A nanobody against liver fatty acid-binding protein 2

The surface that the nanobody covered on liver fatty acid-binding protein 2 comprised the end of a helix, the loop that followed it, and several neighbouring strands and turns. Residues are numbered sequentially along each chain, without an antibody numbering scheme.

Target sequence: MPDFNGTFTVASFDGLKTVLDNFGVPEERRDPAKLQGASVTIKQDGNNFSITTTGGLGQTGTNNFSVPGDYDTELFGRKVKGKVAFEGDALVMRGEGGAVIKREIAGNQMTYTVEFGGASGKIVFNKS

Starting nanobody: QVQLVESGGGLVQAGGSLRLSCAASRSISDFLYMGWYRQAPGKQRELVADIQKGGSTLYADSVKGRFTIARDNAKNTAYLQMNSLKPEDTAVYYCNAKKNFKSGDKLWGQGTQVTVSS

Folding the sequences together gives this model.
């Protein structure tokens, strides 16, 4: 099982505009400068996760969940519910509306992939 | 090809209620979201509310707690219940939807006037 513990900062991103457009995020709730400065802190204790996000990722505060289990959070002012499980080495959240969020660890990087409405976007984070 | 037709606008006194409807000419079951924007005289068009395929809602801060959006896939219709209306809610309300996964195919209705008198 990969170790997701750590603090991660945005290194690069791609393909987010179309995904956010499909998700219905209004332009005034997007800030590329804040996204570039965003960070994620993950605490993993067995099957229990605590993910704290700052910056332009569309949420503030901490999401707590167990894996496998239910996932209930807020993204860009919208409530998102679904199921979270490991799929291989990836931590995968599958929303009731069809959104898919995938987190994968590779060395000193975490890849965050988001899919919605037939579009896909990616954020690469470096571990601090 | 897909048309959105708004109804339910009109004149109402402050504190009153209106219910807007937006009927689509085709099935809305695979629409990514449906909702409303509004535009007051001299202002930019702004989001009021939308509802995603899975039922997740989004509201402008100025309408939270007063407006409720719902979606009825069987009737191919979205509804905006507007309660506790204020003169500041006076605007043309445009139904809006997005059908597919790529940019483009964003759909707009022709708008319905809501006027709230003091």
């Amino acid at each position: 099982m990969p170790d997701f513990n750590g603090t991660f900062t945005v290194a690069s991103f791609d393909g987010l505009k179309t995904v956010l457009d499909n998700f219905g995020v209004p332009e005034e709730r997007r800030d590329p400068a804040k996204l570039q400065g965003a960070s994620v802190t993950i605490k993993q204790d067995g099957n229990n996760f605590s993910i704290t996000t700052t910056g332009g990722l569309g949420q503030t505060g901490t999401n707590n969940f167990s894996v496998p289990g239910d996932y209930d959070t807020e993204l860009f002012g919208r409530k998102v519910k679904g199921k979270v499980a490991f799929e291989g080495d990836a931590l995968v959240m599958r929303g009731e509306g069809g959104a898919v969020i995938k987190r994968e660890i590779a060395g000193n990087q975490m890849t965050y992939t988001v899919e919605f409405g037939g579009a896909s976007g990616k954020i690469v984070f470096n571990k601090s | 090809q897909v048309q959105l037709v708004e109804s339910g606008g009109g004149l109402v006194q402050a504190g009153g209620s209106l219910r807007l409807s937006c009927a689509a000419s085709r099935s809305i079951s695979d629409f990514l979201y449906m909702g409303w924007y509004r535009q007051a005289p001299g202002k930019q068009r702004e989001l009021v509310a939308d509802i995603q395929k899975g039922g997740s809602t989004l509201y402008a801060d100025s309408v939270k707690g007063r407006f409720t959006i719902a979606r009825d896939n069987a009737k191919n219709t979205a509804y905006l219940q507007m309660n506790s209306l204020k003169p500041e809610d006076t605007a043309v309300y445009y139904c809006n939807a997005k059908k597919n996964f790529k940019s483009g195919d964003k759909l707009w209705g022709q708008g319905t006037q809501v006027t709230v008198s003091s």

All structures and outcomes came from prediction, and real binding may differ. At each step, mutations were made in the baseline, the best design up to that point. Mutations always refer to the binder, and target residues are identified as such.

My reading of F101M was that it probably made no real difference to predicted affinity. Phe101, in CDR3, had rested against the target's Gly117 and Gly118, and methionine kept only the first of these contacts. The aromatic ring therefore seemed dispensable, but the starting design remained the baseline.

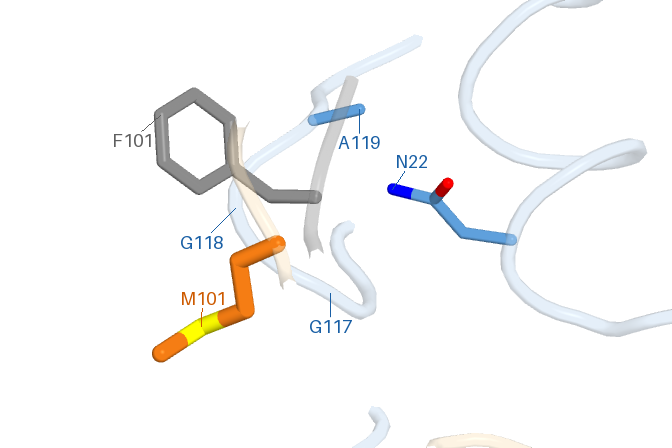
F101M beside target Gly117 and Gly118, with the old side chain in gray, the new one in orange and target residues in blue. Throughout, dashed lines are the polar contacts of just the one model drawn; the text counts only contacts that most of the models share.

As for K98G, it greatly weakened predicted affinity. Lys98 of CDR3 had lain against Asp21 and Asn22 on the target helix, and with glycine the binder could not be placed reliably. Loss of the long side chain, perhaps with added backbone flexibility, was the likely cause, and lysine was kept.

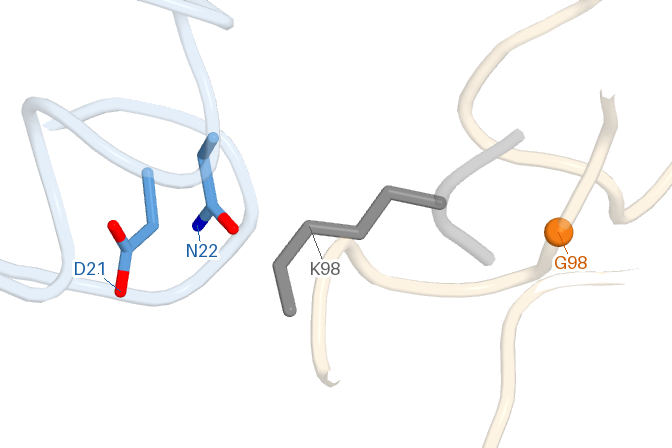
K98G with target Asp21 and Asn22.

The binding prediction for L58D was a large loss. Leu58, in CDR2, had sat among the target's Pro26, Arg29, Gly77 and Arg78, whereas the aspartate variant gave no dependable complex and was dropped. Despite the two arginines, this site appeared to suit a nonpolar group better than a short carboxylate, which is costly to remove from water.

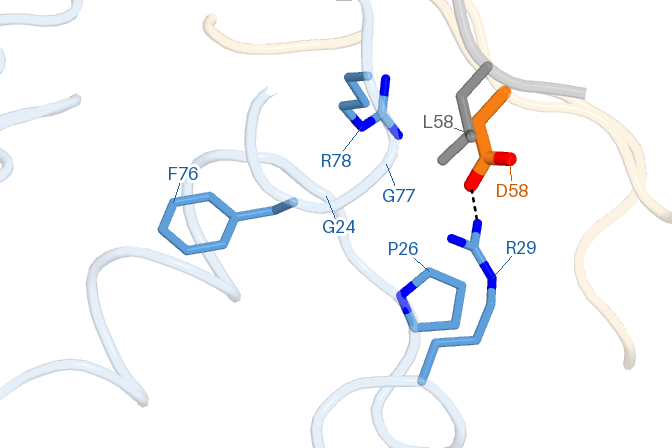
L58D among target Pro26, Arg29, Gly77 and Arg78.

Introducing D50S/L58A sharply lowered modelled affinity. The pair removed the salt bridge from binder Asp50 to target Arg78 and most of the Leu58 side chain, leaving no trustworthy binding arrangement. The two CDR2 mutations could not be judged separately, and neither was retained.

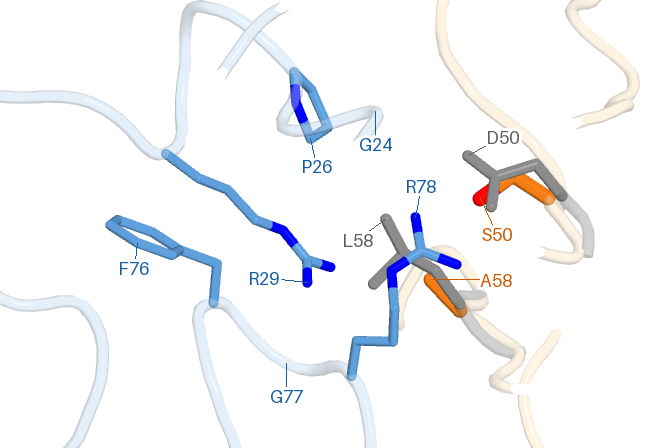
D50S/L58A laid onto the earlier pose, near target Pro26, Arg29 and Arg78.

Relative to the baseline, F101G strengthened the predicted association. In place of the ring's packing, Gly101 formed a backbone-to-backbone hydrogen bond with target Gly117, while binder Lys98 gained a hydrogen bond to target Asn22. Removing a bulky hydrophobic group may have let CDR3 settle more favorably. This design became the baseline.

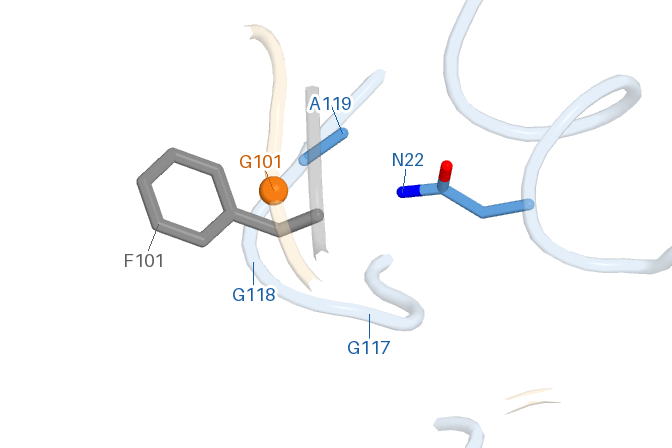
F101G with target Asn22, Gly117 and Gly118.

Once K98T was in the sequence, expected affinity was much lower. Lys98 had touched the target's Asp21 and Asn22 and hydrogen-bonded to the latter, but with threonine no reliable complex emerged. A short, branched side chain probably could not match the reach of lysine, which stayed.

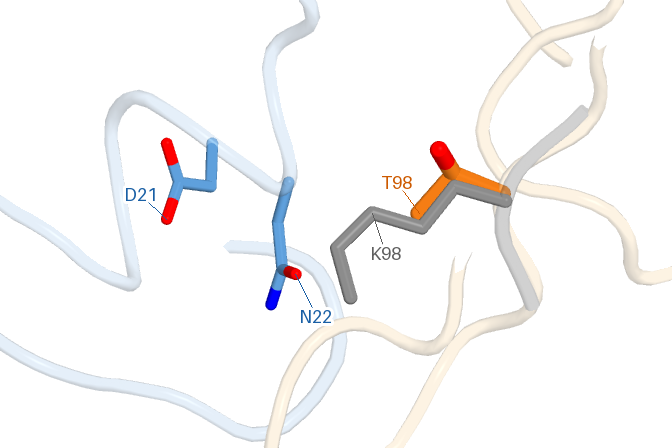
K98T laid onto the earlier pose, beside target Asp21 and Asn22.

I read Y33N/S56G as a probable loss in predicted affinity. Tyr33 of CDR1 had packed against target Asn22 and Gly24, which asparagine only grazed. In CDR2, Gly56 kept the backbone hydrogen bond to target Arg78 but lost serine's packing there and its bond to the backbone of target Lys79. Binder Lys98 also lost its hydrogen bond. New contacts, from binder Gln52 to target Phe116 and from binder Thr57 to target Lys79, evidently did not compensate, and the pair was set aside.

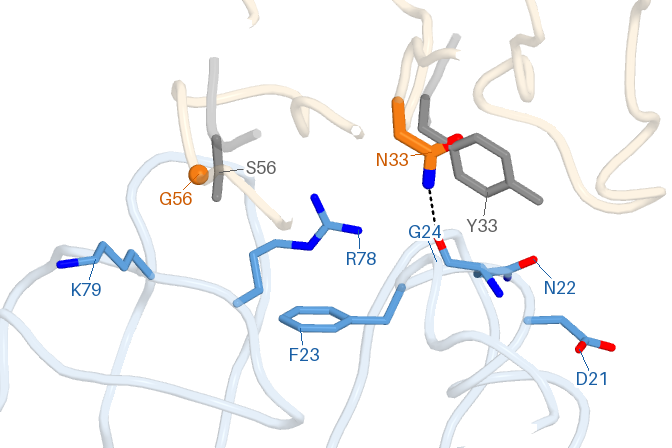
Y33N/S56G with target Asn22, Gly24, Arg78 and Lys79.

As for S56R, it left computed affinity about as it was. Arginine preserved the backbone hydrogen bond and packing with target Arg78, though not the bond to target Lys79. Binder Leu32 lost contact with target Phe116, and binder Tyr59 lost its bond to target Arg29. The contacts did not explain why these losses cost so little. The baseline was unchanged.

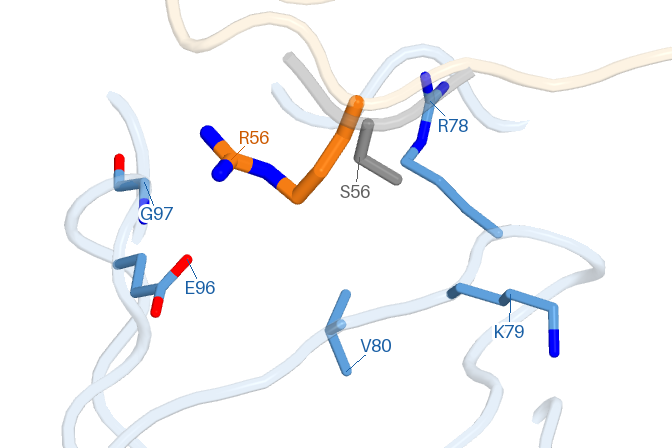
S56R near target Arg78, Lys79, Val80 and Glu96.

The binding prediction for D50N was a gain. The salt bridge to target Arg78 gave way to hydrogen bonds with that arginine and with the backbone of target Gly24. An amide can donate as well as accept hydrogen bonds and is easier to bury than a carboxylate, which may explain why it suited this CDR2 position. Asn50 joined Gly101 in the baseline.

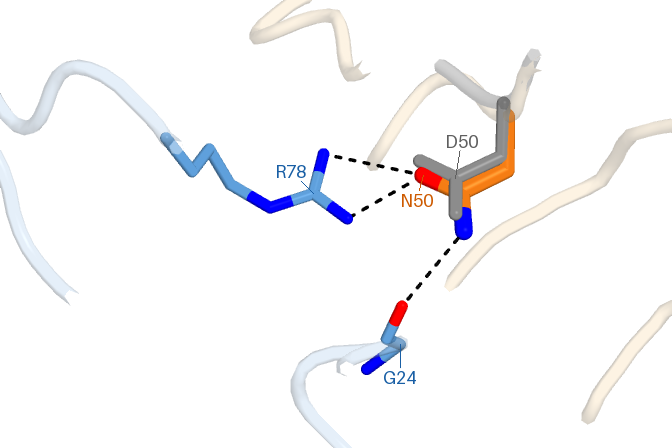
D50N with target Gly24 and Arg78.

Introducing L32G severely lowered predicted affinity. Leu32, in CDR1, had spanned the target's Asn22, Phe116 and Gly117, and without its side chain the binder's placement became uncertain. Leucine probably filled the space between the helix and the nearby turn, and it was retained.

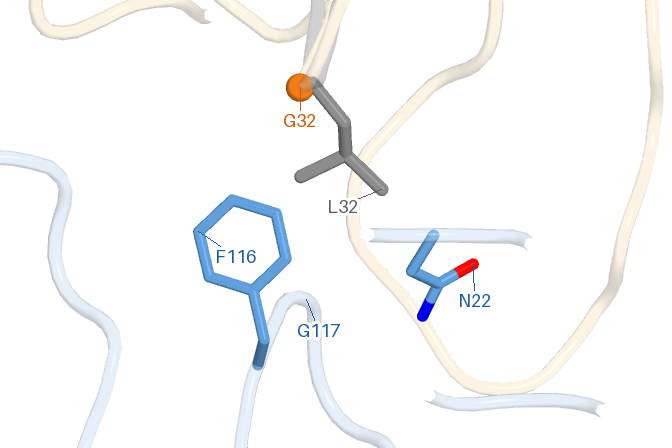
L32G laid onto the earlier pose, near target Asn22, Phe116 and Gly117.

Relative to the baseline, Y33L greatly weakened the modelled association. The binder shifted, so that Leu33 met target Asn22, Phe116 and Gly117, whereas tyrosine had covered target Asn22 and Gly24. Binder Leu32 lost much of its packing, and framework Leu47 moved from target Pro26 to Gly24. The tyrosine ring may thus have helped hold the interface in register, and the mutation was discarded.

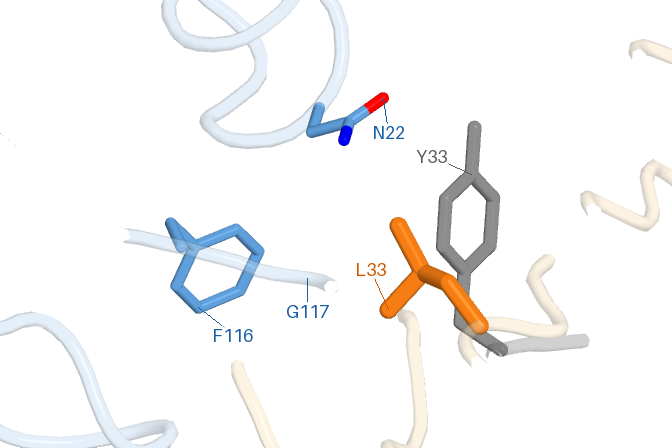
Y33L with the old binder laid onto the new pose, beside target Asn22, Phe116 and Gly117.

With L32E/S103T in the sequence, expected affinity was lower. Glu32 only brushed the target's Asn22, Phe116 and Gly117, where leucine had packed, while CDR3 position 103 made no lasting contact before or after. A charge at a partly hydrophobic site was the likelier cause, although it was not tested alone. Neither mutation was carried forward.

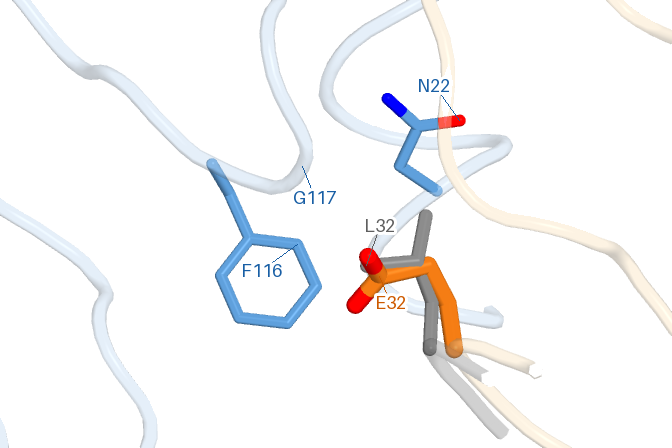
L32E with target Asn22, Phe116 and Gly117.

My reading of G101E was that predicted affinity probably did not change. In this baseline Gly101 lay only loosely against target Thr18, Asn22 and Gly117. Glutamate just grazed the last of these, and binder Gln52 gained contact with target Phe116. The position evidently did not require glycine, though glycine stayed.

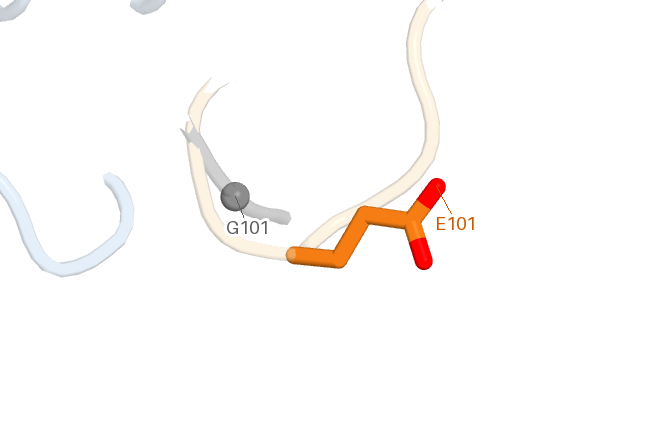
G101E, with no target residue close enough to be drawn.

In the case of Y33M, computed affinity fell steeply. Tyrosine's packing against target Asn22 and Gly24 was replaced by no dependable arrangement at all. As with leucine, hydrophobicity alone seemed a poor substitute for a flat, hydroxyl-bearing ring, and Tyr33 was kept.

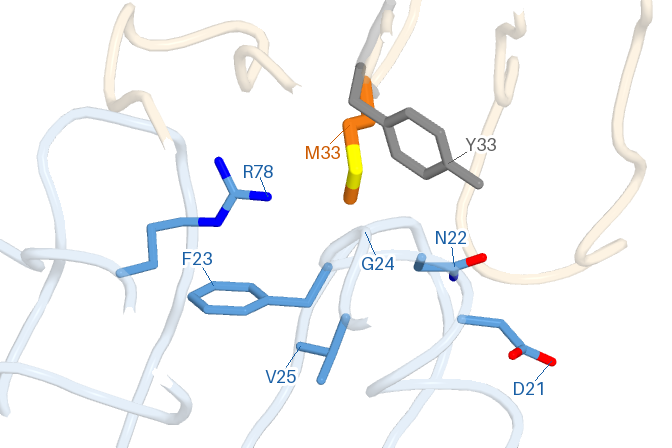
Y33M laid onto the earlier pose, near target Asn22, Phe23 and Gly24.

The binding prediction for Q52M/S56P was a gain. Met52 gave up glutamine's hydrogen bond to the backbone of target Phe23, kept the packing against target Phe23 and Arg78, and reached target Phe116. Pro56 lost the bond to target Lys79 but preserved the contacts with target Arg78 and added packing against target Val80 and Glu96. Binder Lys53 now met target Gly97, while binder Leu58 parted from target Arg29. Broader nonpolar contact across CDR2 plausibly outweighed the lost bonds, although neither mutation could be credited alone. Both entered the baseline.

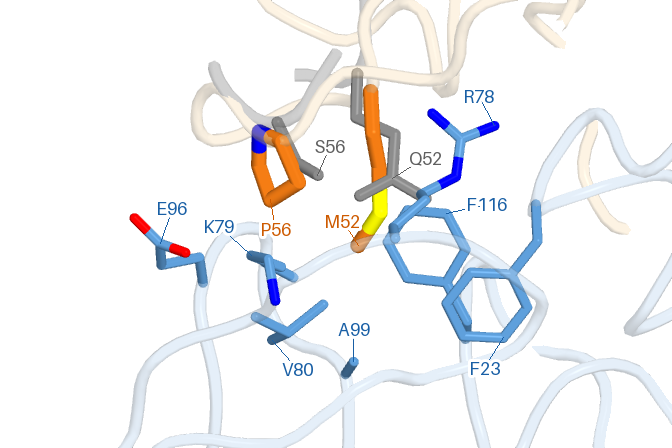
Q52M/S56P among target Phe23, Arg78, Val80, Glu96 and Phe116.

Introducing Y33D/L58I greatly lowered modelled affinity. Tyr33 had covered target Asn22, Phe23 and Gly24, and Leu58 had lain on target Gly77 and Arg78. The variant could not be positioned with confidence and was dropped. Earlier steps made loss of the ring a plausible cause, but the altered branching of isoleucine may also have contributed.

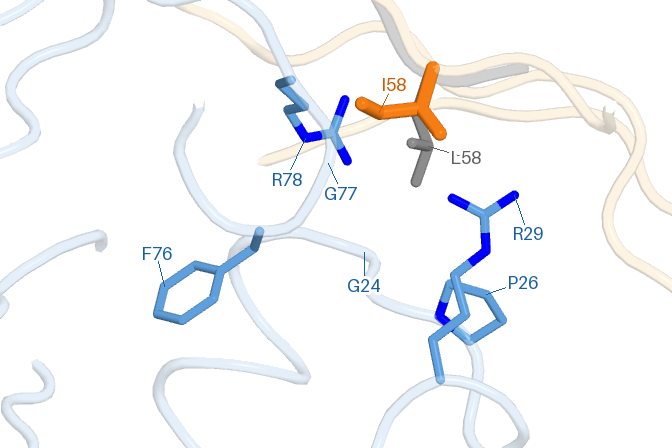
L58I laid onto the earlier pose, near target Gly77 and Arg78.

Relative to the baseline, G54R/K98I left the predicted association far weaker. The pair put a large charged group at CDR2 position 54, where glycine had skimmed target Glu96 and Gly97, and removed the lysine that had engaged target Asp21 and Asn22. No reliable complex resulted. This agreed with the other Lys98 replacements but left the effect of Arg54 unknown, and the baseline stood.

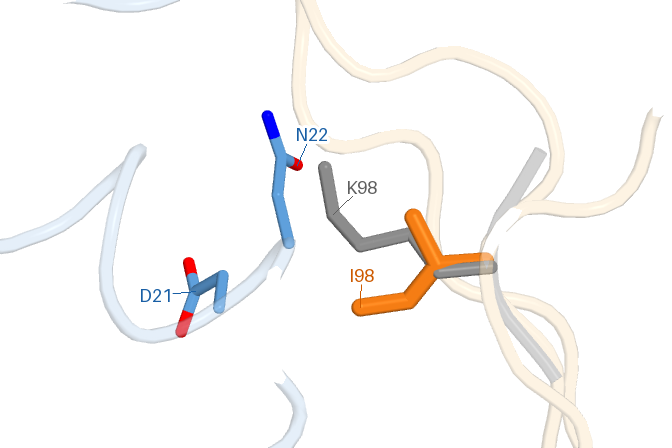
K98I with target Asp21 and Asn22.

Once L58Q was in the sequence, expected affinity was lower. Glutamine kept leucine's contact with target Arg78, lost that with target Gly77, and hydrogen-bonded to target Arg29 and the backbone of target Gly24. Elsewhere, binder Lys53 left target Gly97, and binder Pro56 and Gly101 lost their backbone bonds to target Arg78 and Asn22, respectively. The new polar contacts apparently came at the expense of the wider fit, so leucine remained.

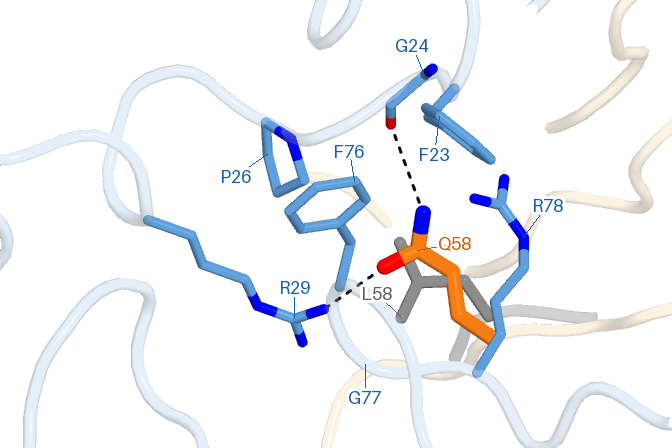
L58Q with target Gly24, Arg29, Gly77 and Arg78.

The best design overall carried D50N/Q52M/S56P/F101G. It was predicted to bind far better than the starting nanobody, and its interface was modelled with confidence.

Final nanobody: QVQLVESGGGLVQAGGSLRLSCAASRSISDFLYMGWYRQAPGKQRELVANIMKGGPTLYADSVKGRFTIARDNAKNTAYLQMNSLKPEDTAVYYCNAKKNGKSGDKLWGQGTQVTVSS

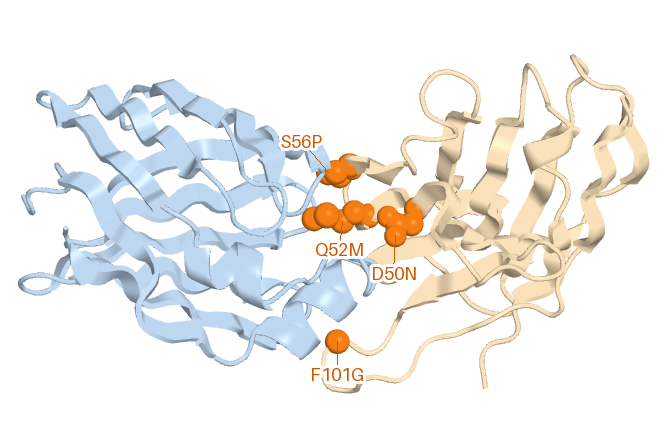
The whole final complex, with the target in pale blue, the binder in pale orange and the side chains that differ from the start as orange spheres.

Taken together, the predictions favored a binder that held the end of the target helix with hydrophobic Leu32, aromatic Tyr33 and the long, hydrogen-bonding Lys98. Every variant that replaced one of these fared worse. Around target Arg78, they favored a neutral amide at binder position 50, leucine at 58, and the nonpolar pair Met52 and Pro56, which reached the target's Phe23, Phe116 and Val80. Binder position 101 was more permissive: glycine improved on phenylalanine, and glutamate did about as well as glycine. The changes to avoid were shortening the side chains at 32 or 98, removing the ring at 33, placing polar groups at 58 or probably at 32, and choosing acidic residues merely because the target presented arginines.